# Side-chain substitutions in a minibinder against a Nudix hydrolase domain

The binder covered a largely hydrophobic surface, made of strands bordered by loops and part of a helix, on a Nudix hydrolase domain-containing protein from Actinomycetes. Two helices of the 63-residue minibinder lay against this surface.

Target sequence: MSGAAWEPDEETKRPRHKVTGDVHLLLRRGDRVLFGRRQNTGFEDGAWHLPSGHLEAGESVVAALIREAEEEIGVVVEPGDVGFSHVMHNSSAGGRVAFFFTVTEWEGEPVNREPEKCSALGWFAVDELPEHMIGYCEVAMQHVAEGKPFSVYGW

Starting binder sequence: QPLRILAEFSNGAVVLVPEDFDEPTDDQAAEAFRQIMAQADKSPAEEILDAAIELLEYFARRR

The predicted pose of the binder on its target:
Amino acid sequence: MSGAAWEPDEETKRPRHKVTGDVHLLLRRGDRVLFGRRQNTGFEDGAWHLPSGHLEAGESVVAALIREAEEEIGVVVEPGDVGFSHVMHNSSAGGRVAFFFTVTEWEGEPVNREPEKCSALGWFAVDELPEHMIGYCEVAMQHVAEGKPFSVYGW
Amino acid sequence: QPLRILAEFSNGAVVLVPEDFDEPTDDQAAEAFRQIMAQADKSPAEEILDAAIELLEYFARRR
Repeated sequence: MSGAAWEPDEETKRPRHKVTGDVHLLLRRGDRVLFGRRQNTGFEDGAWHLPSGHLEAGESVVAALIREAEEEIGVVVEPGDVGFSHVMHNSSAGGRVAFFFTVTEWEGEPVNREPEKCSALGWFAVDELPEHMIGYCEVAMQHVAEGKPFSVYGW
Repeated sequence: QPLRILAEFSNGAVVLVPEDFDEPTDDQAAEAFRQIMAQADKSPAEEILDAAIELLEYFARRR
């Protein structure tokens, strides 16, 4: 048999597991943080949650935070006023990386700009968080209070 | 203490960790995250996410 020149594809690329990234806003006014009450989302409706959103292509994590702050509650935040607080590796949905940023200076008064998915905004003291709150965010805020820069949740 | 590169950003920044970074202490991991997050307003979000995942895999292997 004459030698046929064939080469099997020896490189098998394993599919990368998709991991989503989210940014969360700790908008602080004194000892209080702003939350939105979820509605019509299909997940934990009625619970209080930090303003948050997915990372998008072509932006920095700081830019994503600033975009979400304006989109959800209408405040304008300067990049220099965005302080990193915590990163959580959450087991939900196949693994998510949640970034938490603290902002204490902004322009404008928070208003609910997503009333279809948010029934109310509320300020809560960090030591008197709402009883029905999204669990991973509550844990992350405890880590922020303790000065811990990262954690894992649900693994 | 000898160092090695854990992650590299398109802007040329790098995350440096000790060469013995196989089972990092909490302090070592915190320092690595500080280096990553120093790029939070300077790098594409996907690079921050990739670097964070690289570091977090050490903790997933331990648990």

Every structure and every effect on binding described here came from computation, and none was measured. Each round made substitutions in the parent, meaning the best binder up to that point.

## Round 1: F33→Y

With F33→Y, the binder was predicted to bind far worse. F33, in its first helix, had rested against target V87 and F150, whereas the variant could not be placed reliably. Tyrosine adds only a hydroxyl, which these nonpolar neighbours may have left without room or a hydrogen-bond partner. The parent was kept.

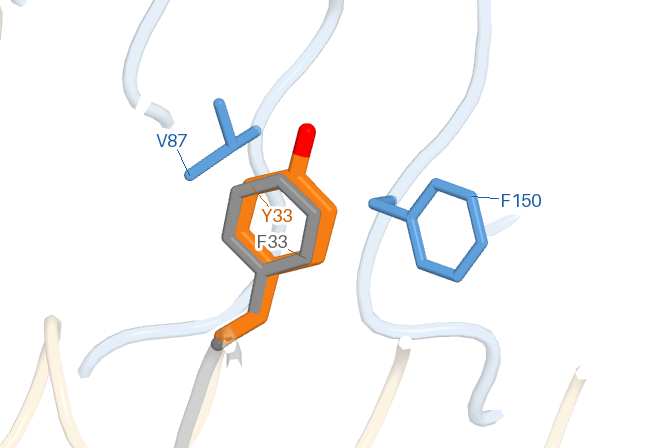
F33→Y laid onto the parent's pose, with the old side chain gray, the new one orange, and target V87 and F150 blue. Each close-up shows one of several predicted models, with close polar atoms joined by dashes; the description keeps to bonds found in a majority of the models.

## Round 2: L49→A

L49→A lowered predicted affinity sharply and was dropped. From the second helix, the leucine had reached target G21 and V97. Glycine leaves space that a partner's side chain can fill, and alanine was probably too short to do so, although no dependable model of the bound variant emerged.

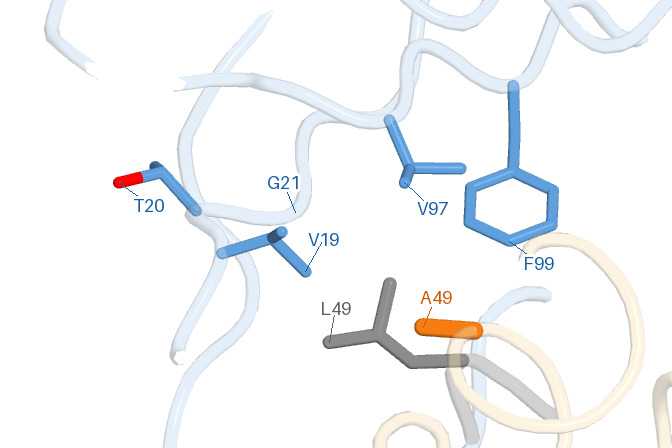
L49→A beside target V19, T20, G21, V97 and F99.

## Round 3: L56→N and F59→W

The modelled interface deteriorated with L56→N and F59→W, so the parent stayed. Both positions lay in the second helix, where L56 had touched target H89 and F59 had met target F150. The variant's placement was uncertain, and the polar asparagine, the bulky tryptophan or both could have been responsible.

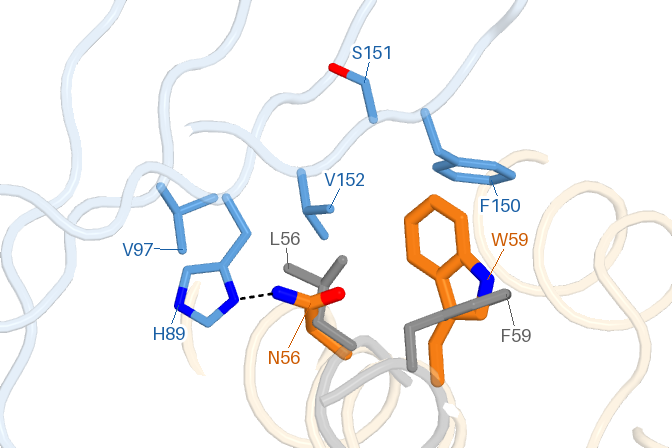
L56→N and F59→W with target H89, V97, F150, S151 and V152.

## Round 4: L49→F

L49→F was predicted to bind much worse and was set aside. The leucine's fit against target G21 and V97 gave way to no trustworthy arrangement. Taken with the alanine result, this suggested a site selective for size and shape, where a rigid ring fitted poorly despite being hydrophobic.

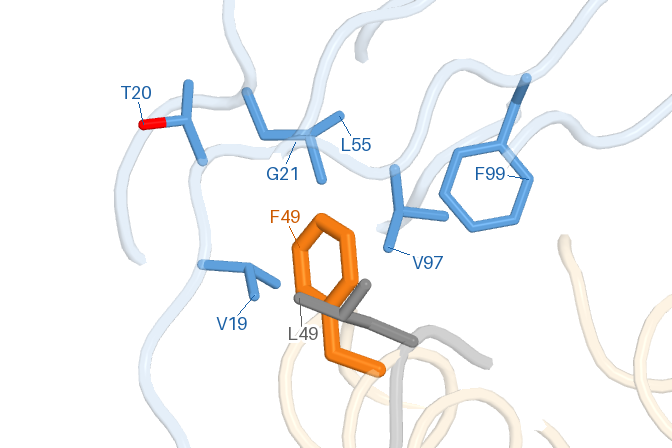
L49→F among target V19, T20, G21, L55, V97 and F99.

## Round 5: L56→F

L56→F raised predicted affinity greatly, and the variant became the parent. Leucine had contacted only target H89, while phenylalanine also reached V87, M88 and V152. Elsewhere, binder A30 gained contact with target F150. The broad ring probably covered strand surface that the smaller leucine had left open.

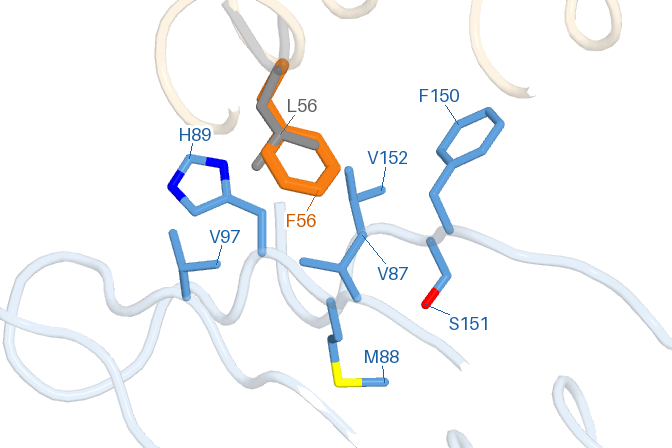
L56→F with nearby target residues, including V87, M88, H89 and V152.

## Round 6: M37→I and L49→S

Combining M37→I with L49→S made the modelled interface deteriorate severely, and neither was retained. In the parent, M37 of the first helix nestled among target F84, F99 and F101, and L49 lay against target V19, T20, G21 and V97. No convincing bound structure was found for the variant. Small, polar serine plausibly repeated alanine's shortcoming, but the effect of isoleucine could not be separated out.

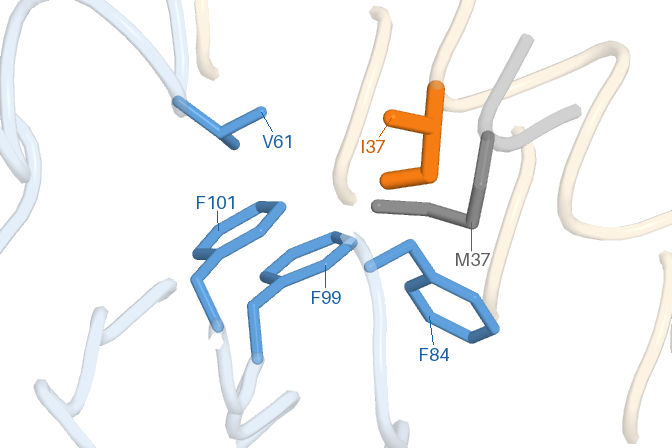
M37→I with target V61, F84, F99 and F101.

## Round 7: A45→K and L49→Y

Predicted affinity was far lower with A45→K and L49→Y, leaving the parent in place. A45, in the second helix, had sat against target L55, S60 and V61, close enough for a backbone hydrogen bond with target E59. A long lysine there, or a tyrosine in the leucine's place over target G21, may have crowded the interface. The variant's position was too uncertain to tell.

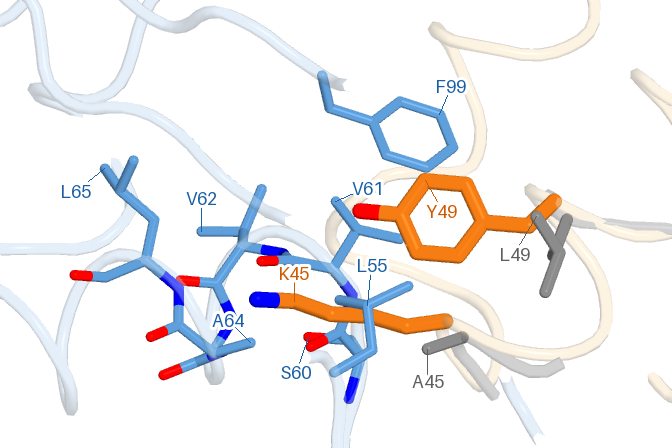
A45→K and L49→Y laid onto the parent's pose, near target residues including L55, S60, V61 and F99.

## Round 8: D50→Q

D50→Q left predicted affinity about the same and was not adopted. This second-helix aspartate had formed a salt bridge with target R16 in the starting model, but had no persistent target contact in the current parent. Glutamine had none either, suggesting that the charge contributed little.

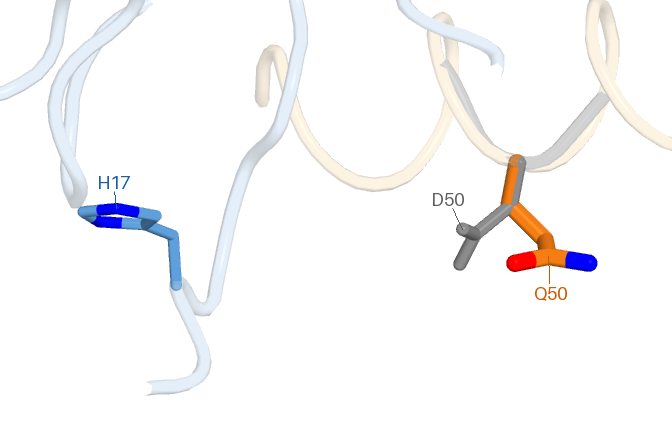
D50→Q with target H17.

## Round 9: M37→L and F56→H

The variant carrying M37→L and F56→H was predicted to bind far worse and was discarded. M37 had contacted target F84, F99 and F101, and F56 had spanned target V87, M88, H89 and V152; the new contacts could not be established. Branched leucine may have fitted less well than flexible methionine, or histidine may have been too polar for the phenylalanine's site.

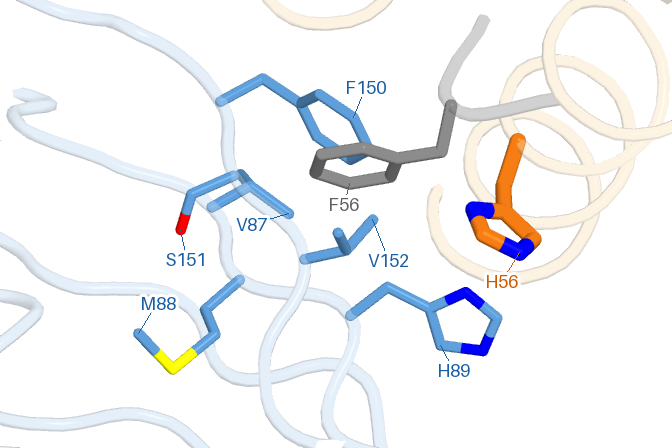
F56→H with target V87, M88, H89, F150, S151 and V152.

## Round 10: F33→V and S43→V

With F33→V and S43→V, the modelled interface improved, and both passed into the new parent. V33 kept the contacts with target V87 and F150 and added F84. In the binder's loop, S43 had grazed target S60 and V61, and V43 only brushed S60. The added contact hinted at a better fit at position 33, but neither substitution was tested alone.

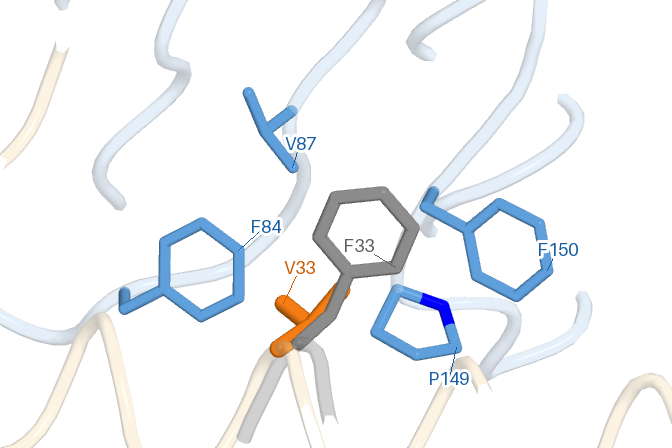
F33→V with target F84, V87, P149 and F150.

## Round 11: A40→L

A40→L gave much lower predicted affinity and was rejected. At the end of the first helix, A40 had made backbone hydrogen bonds with target V61 and V62. Leucine instead pressed against target V61, F84 and F101. Binder M37 lost target F101 and gained V87, while binder L49 gained target L55 and F99. The extra bulk apparently cost the hydrogen bonds and disturbed M37, outweighing the new hydrophobic contacts.

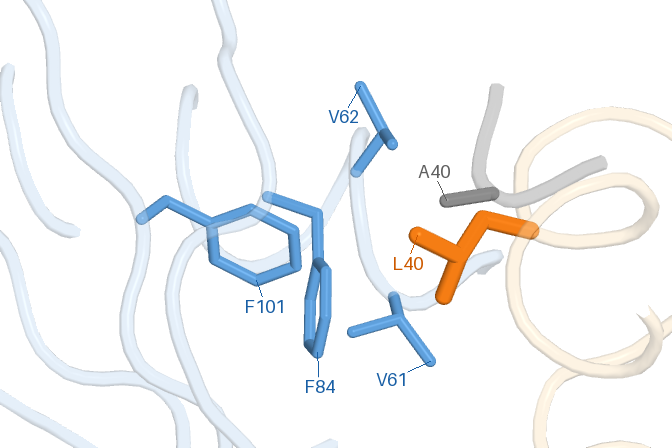
A40→L with target V61, V62, F84 and F101.

## Round 12: V33→I and A45→S

Together, V33→I and A45→S made little difference to predicted binding, so the parent remained. I33 kept target V87 and F84 but lost F150. S45 preserved alanine's contacts and added hydrogen bonds to the backbone of target E56 and E59. The two effects may have cancelled, or both may have been small, since new hydrogen bonds often just replace bonds to water.

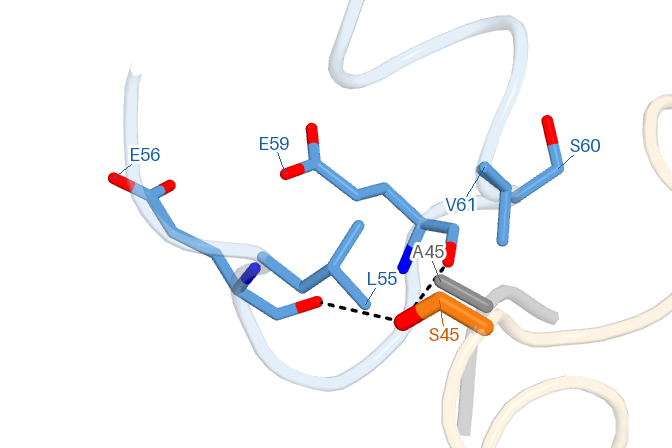
A45→S with target L55, E56, E59, S60 and V61.

## Round 13: D41→E

Predicted affinity held steady with D41→E, which was not carried forward. The longer loop residue still touched target V62 and also reached P79, but binder A40 lost its backbone hydrogen bonds to target V61 and V62. Gain and loss may have balanced. This also suggested that losing those bonds did not fully explain the result of A40→L.

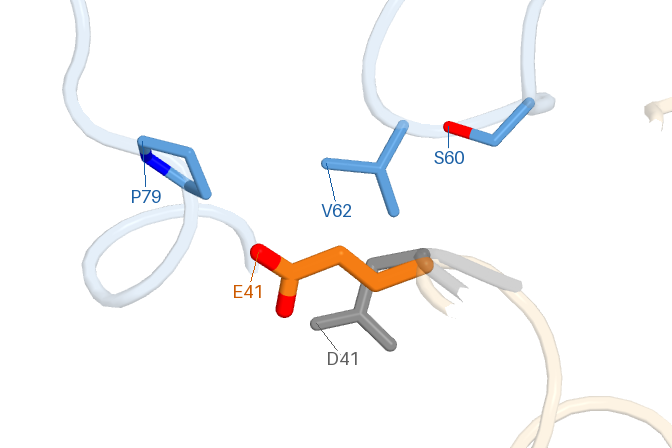
D41→E with target S60, V62 and P79.

## Round 14: E23→R

E23→R was predicted to bind about as well as the parent, which was kept. Neither residue made lasting contact with the target from this loop, probably explaining why even a charge reversal was tolerated.

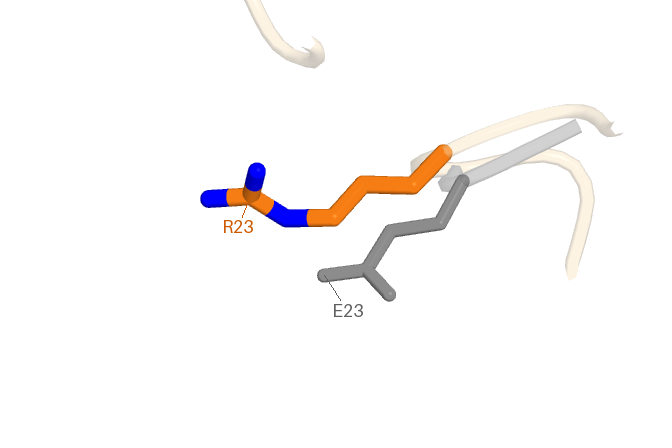
E23→R, with no target residue close enough to be drawn.

## Round 15: A13→G

A13→G had no appreciable effect on predicted affinity and was left out. The position lay in the binder's second strand, where neither alanine nor glycine engaged the target, so the lost methyl group presumably had no role at the interface.

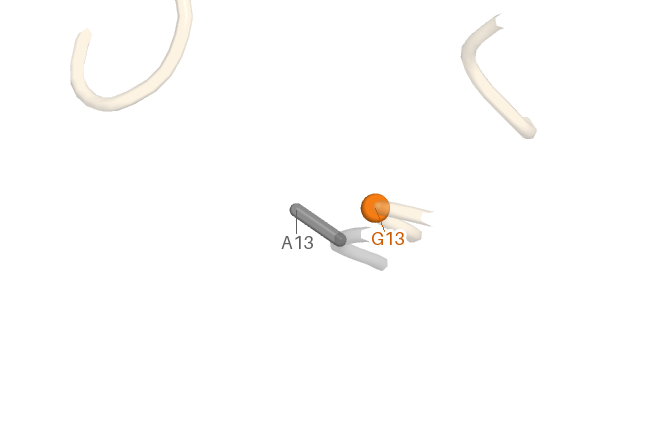
A13→G, with no target residue within drawing distance.

## Round 16: F59→I

The F59→I variant was predicted to bind better and became the parent. Both side chains leaned on target F150, so the contacts alone did not explain the gain. The more compact isoleucine may simply have sat more comfortably against that ring.

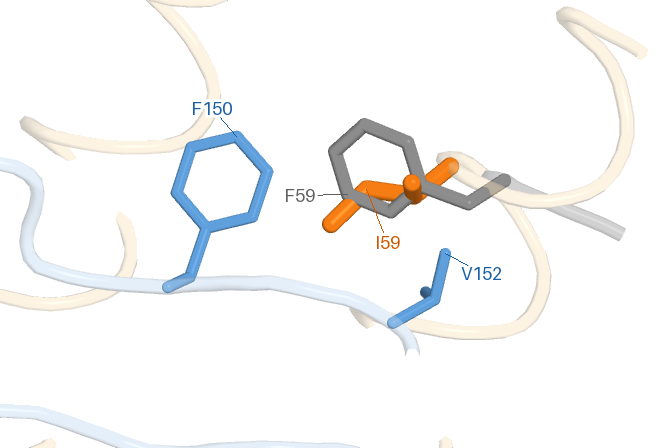
F59→I with target F150 and V152.

## Round 17: A29→G

After A29→G, predicted affinity was essentially unchanged, and the parent was retained. The first-helix alanine had rested on target F150, which glycine only skimmed. That small contact seemed dispensable, perhaps because other binder residues also covered the ring.

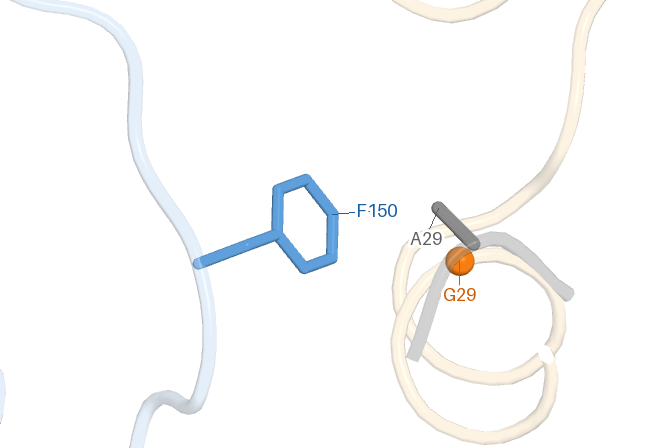
A29→G with target F150.

## The resulting design

The best design was the variant from round 16, carrying F33→V, S43→V, L56→F and F59→I. It was predicted to bind far better than the starting binder, and its interface was modelled with confidence.

Final binder sequence: QPLRILAEFSNGAVVLVPEDFDEPTDDQAAEAVRQIMAQADKVPAEEILDAAIELFEYIARRR

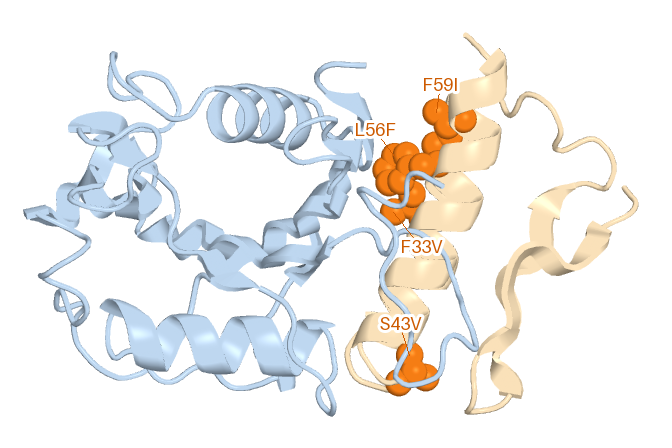
The whole final complex, with the target pale blue, the binder pale orange, and side chains that differ from the start as orange spheres.

## What this target wants from a binder

The predictions favored hydrophobic side chains sized to each site. The clearest preferences were phenylalanine at binder position 56, across target V87, M88, H89 and V152, and leucine at 49, over target G21 and V97. Isoleucine was preferred to phenylalanine at 59, against target F150. Valine suited position 33, though its gain was seen only alongside S43→V. Methionine at 37 met target F84, F99 and F101, but its replacements were never tested alone. Binder I48 and I53 added hydrophobic contacts and were never varied.

Where the backbones met, around target E59 to V62, the models favored small residues: alanine at binder position 40, and alanine or possibly serine at 45. The substitutions tried at 13, 23, 29, 41 and 50 mattered little.

The predictions argued against tyrosine at 33, leucine at 40, and either shrinking L49 or making it aromatic. Polar residues at 56 and lysine at 45 also looked unfavorable, but only on the evidence of paired substitutions.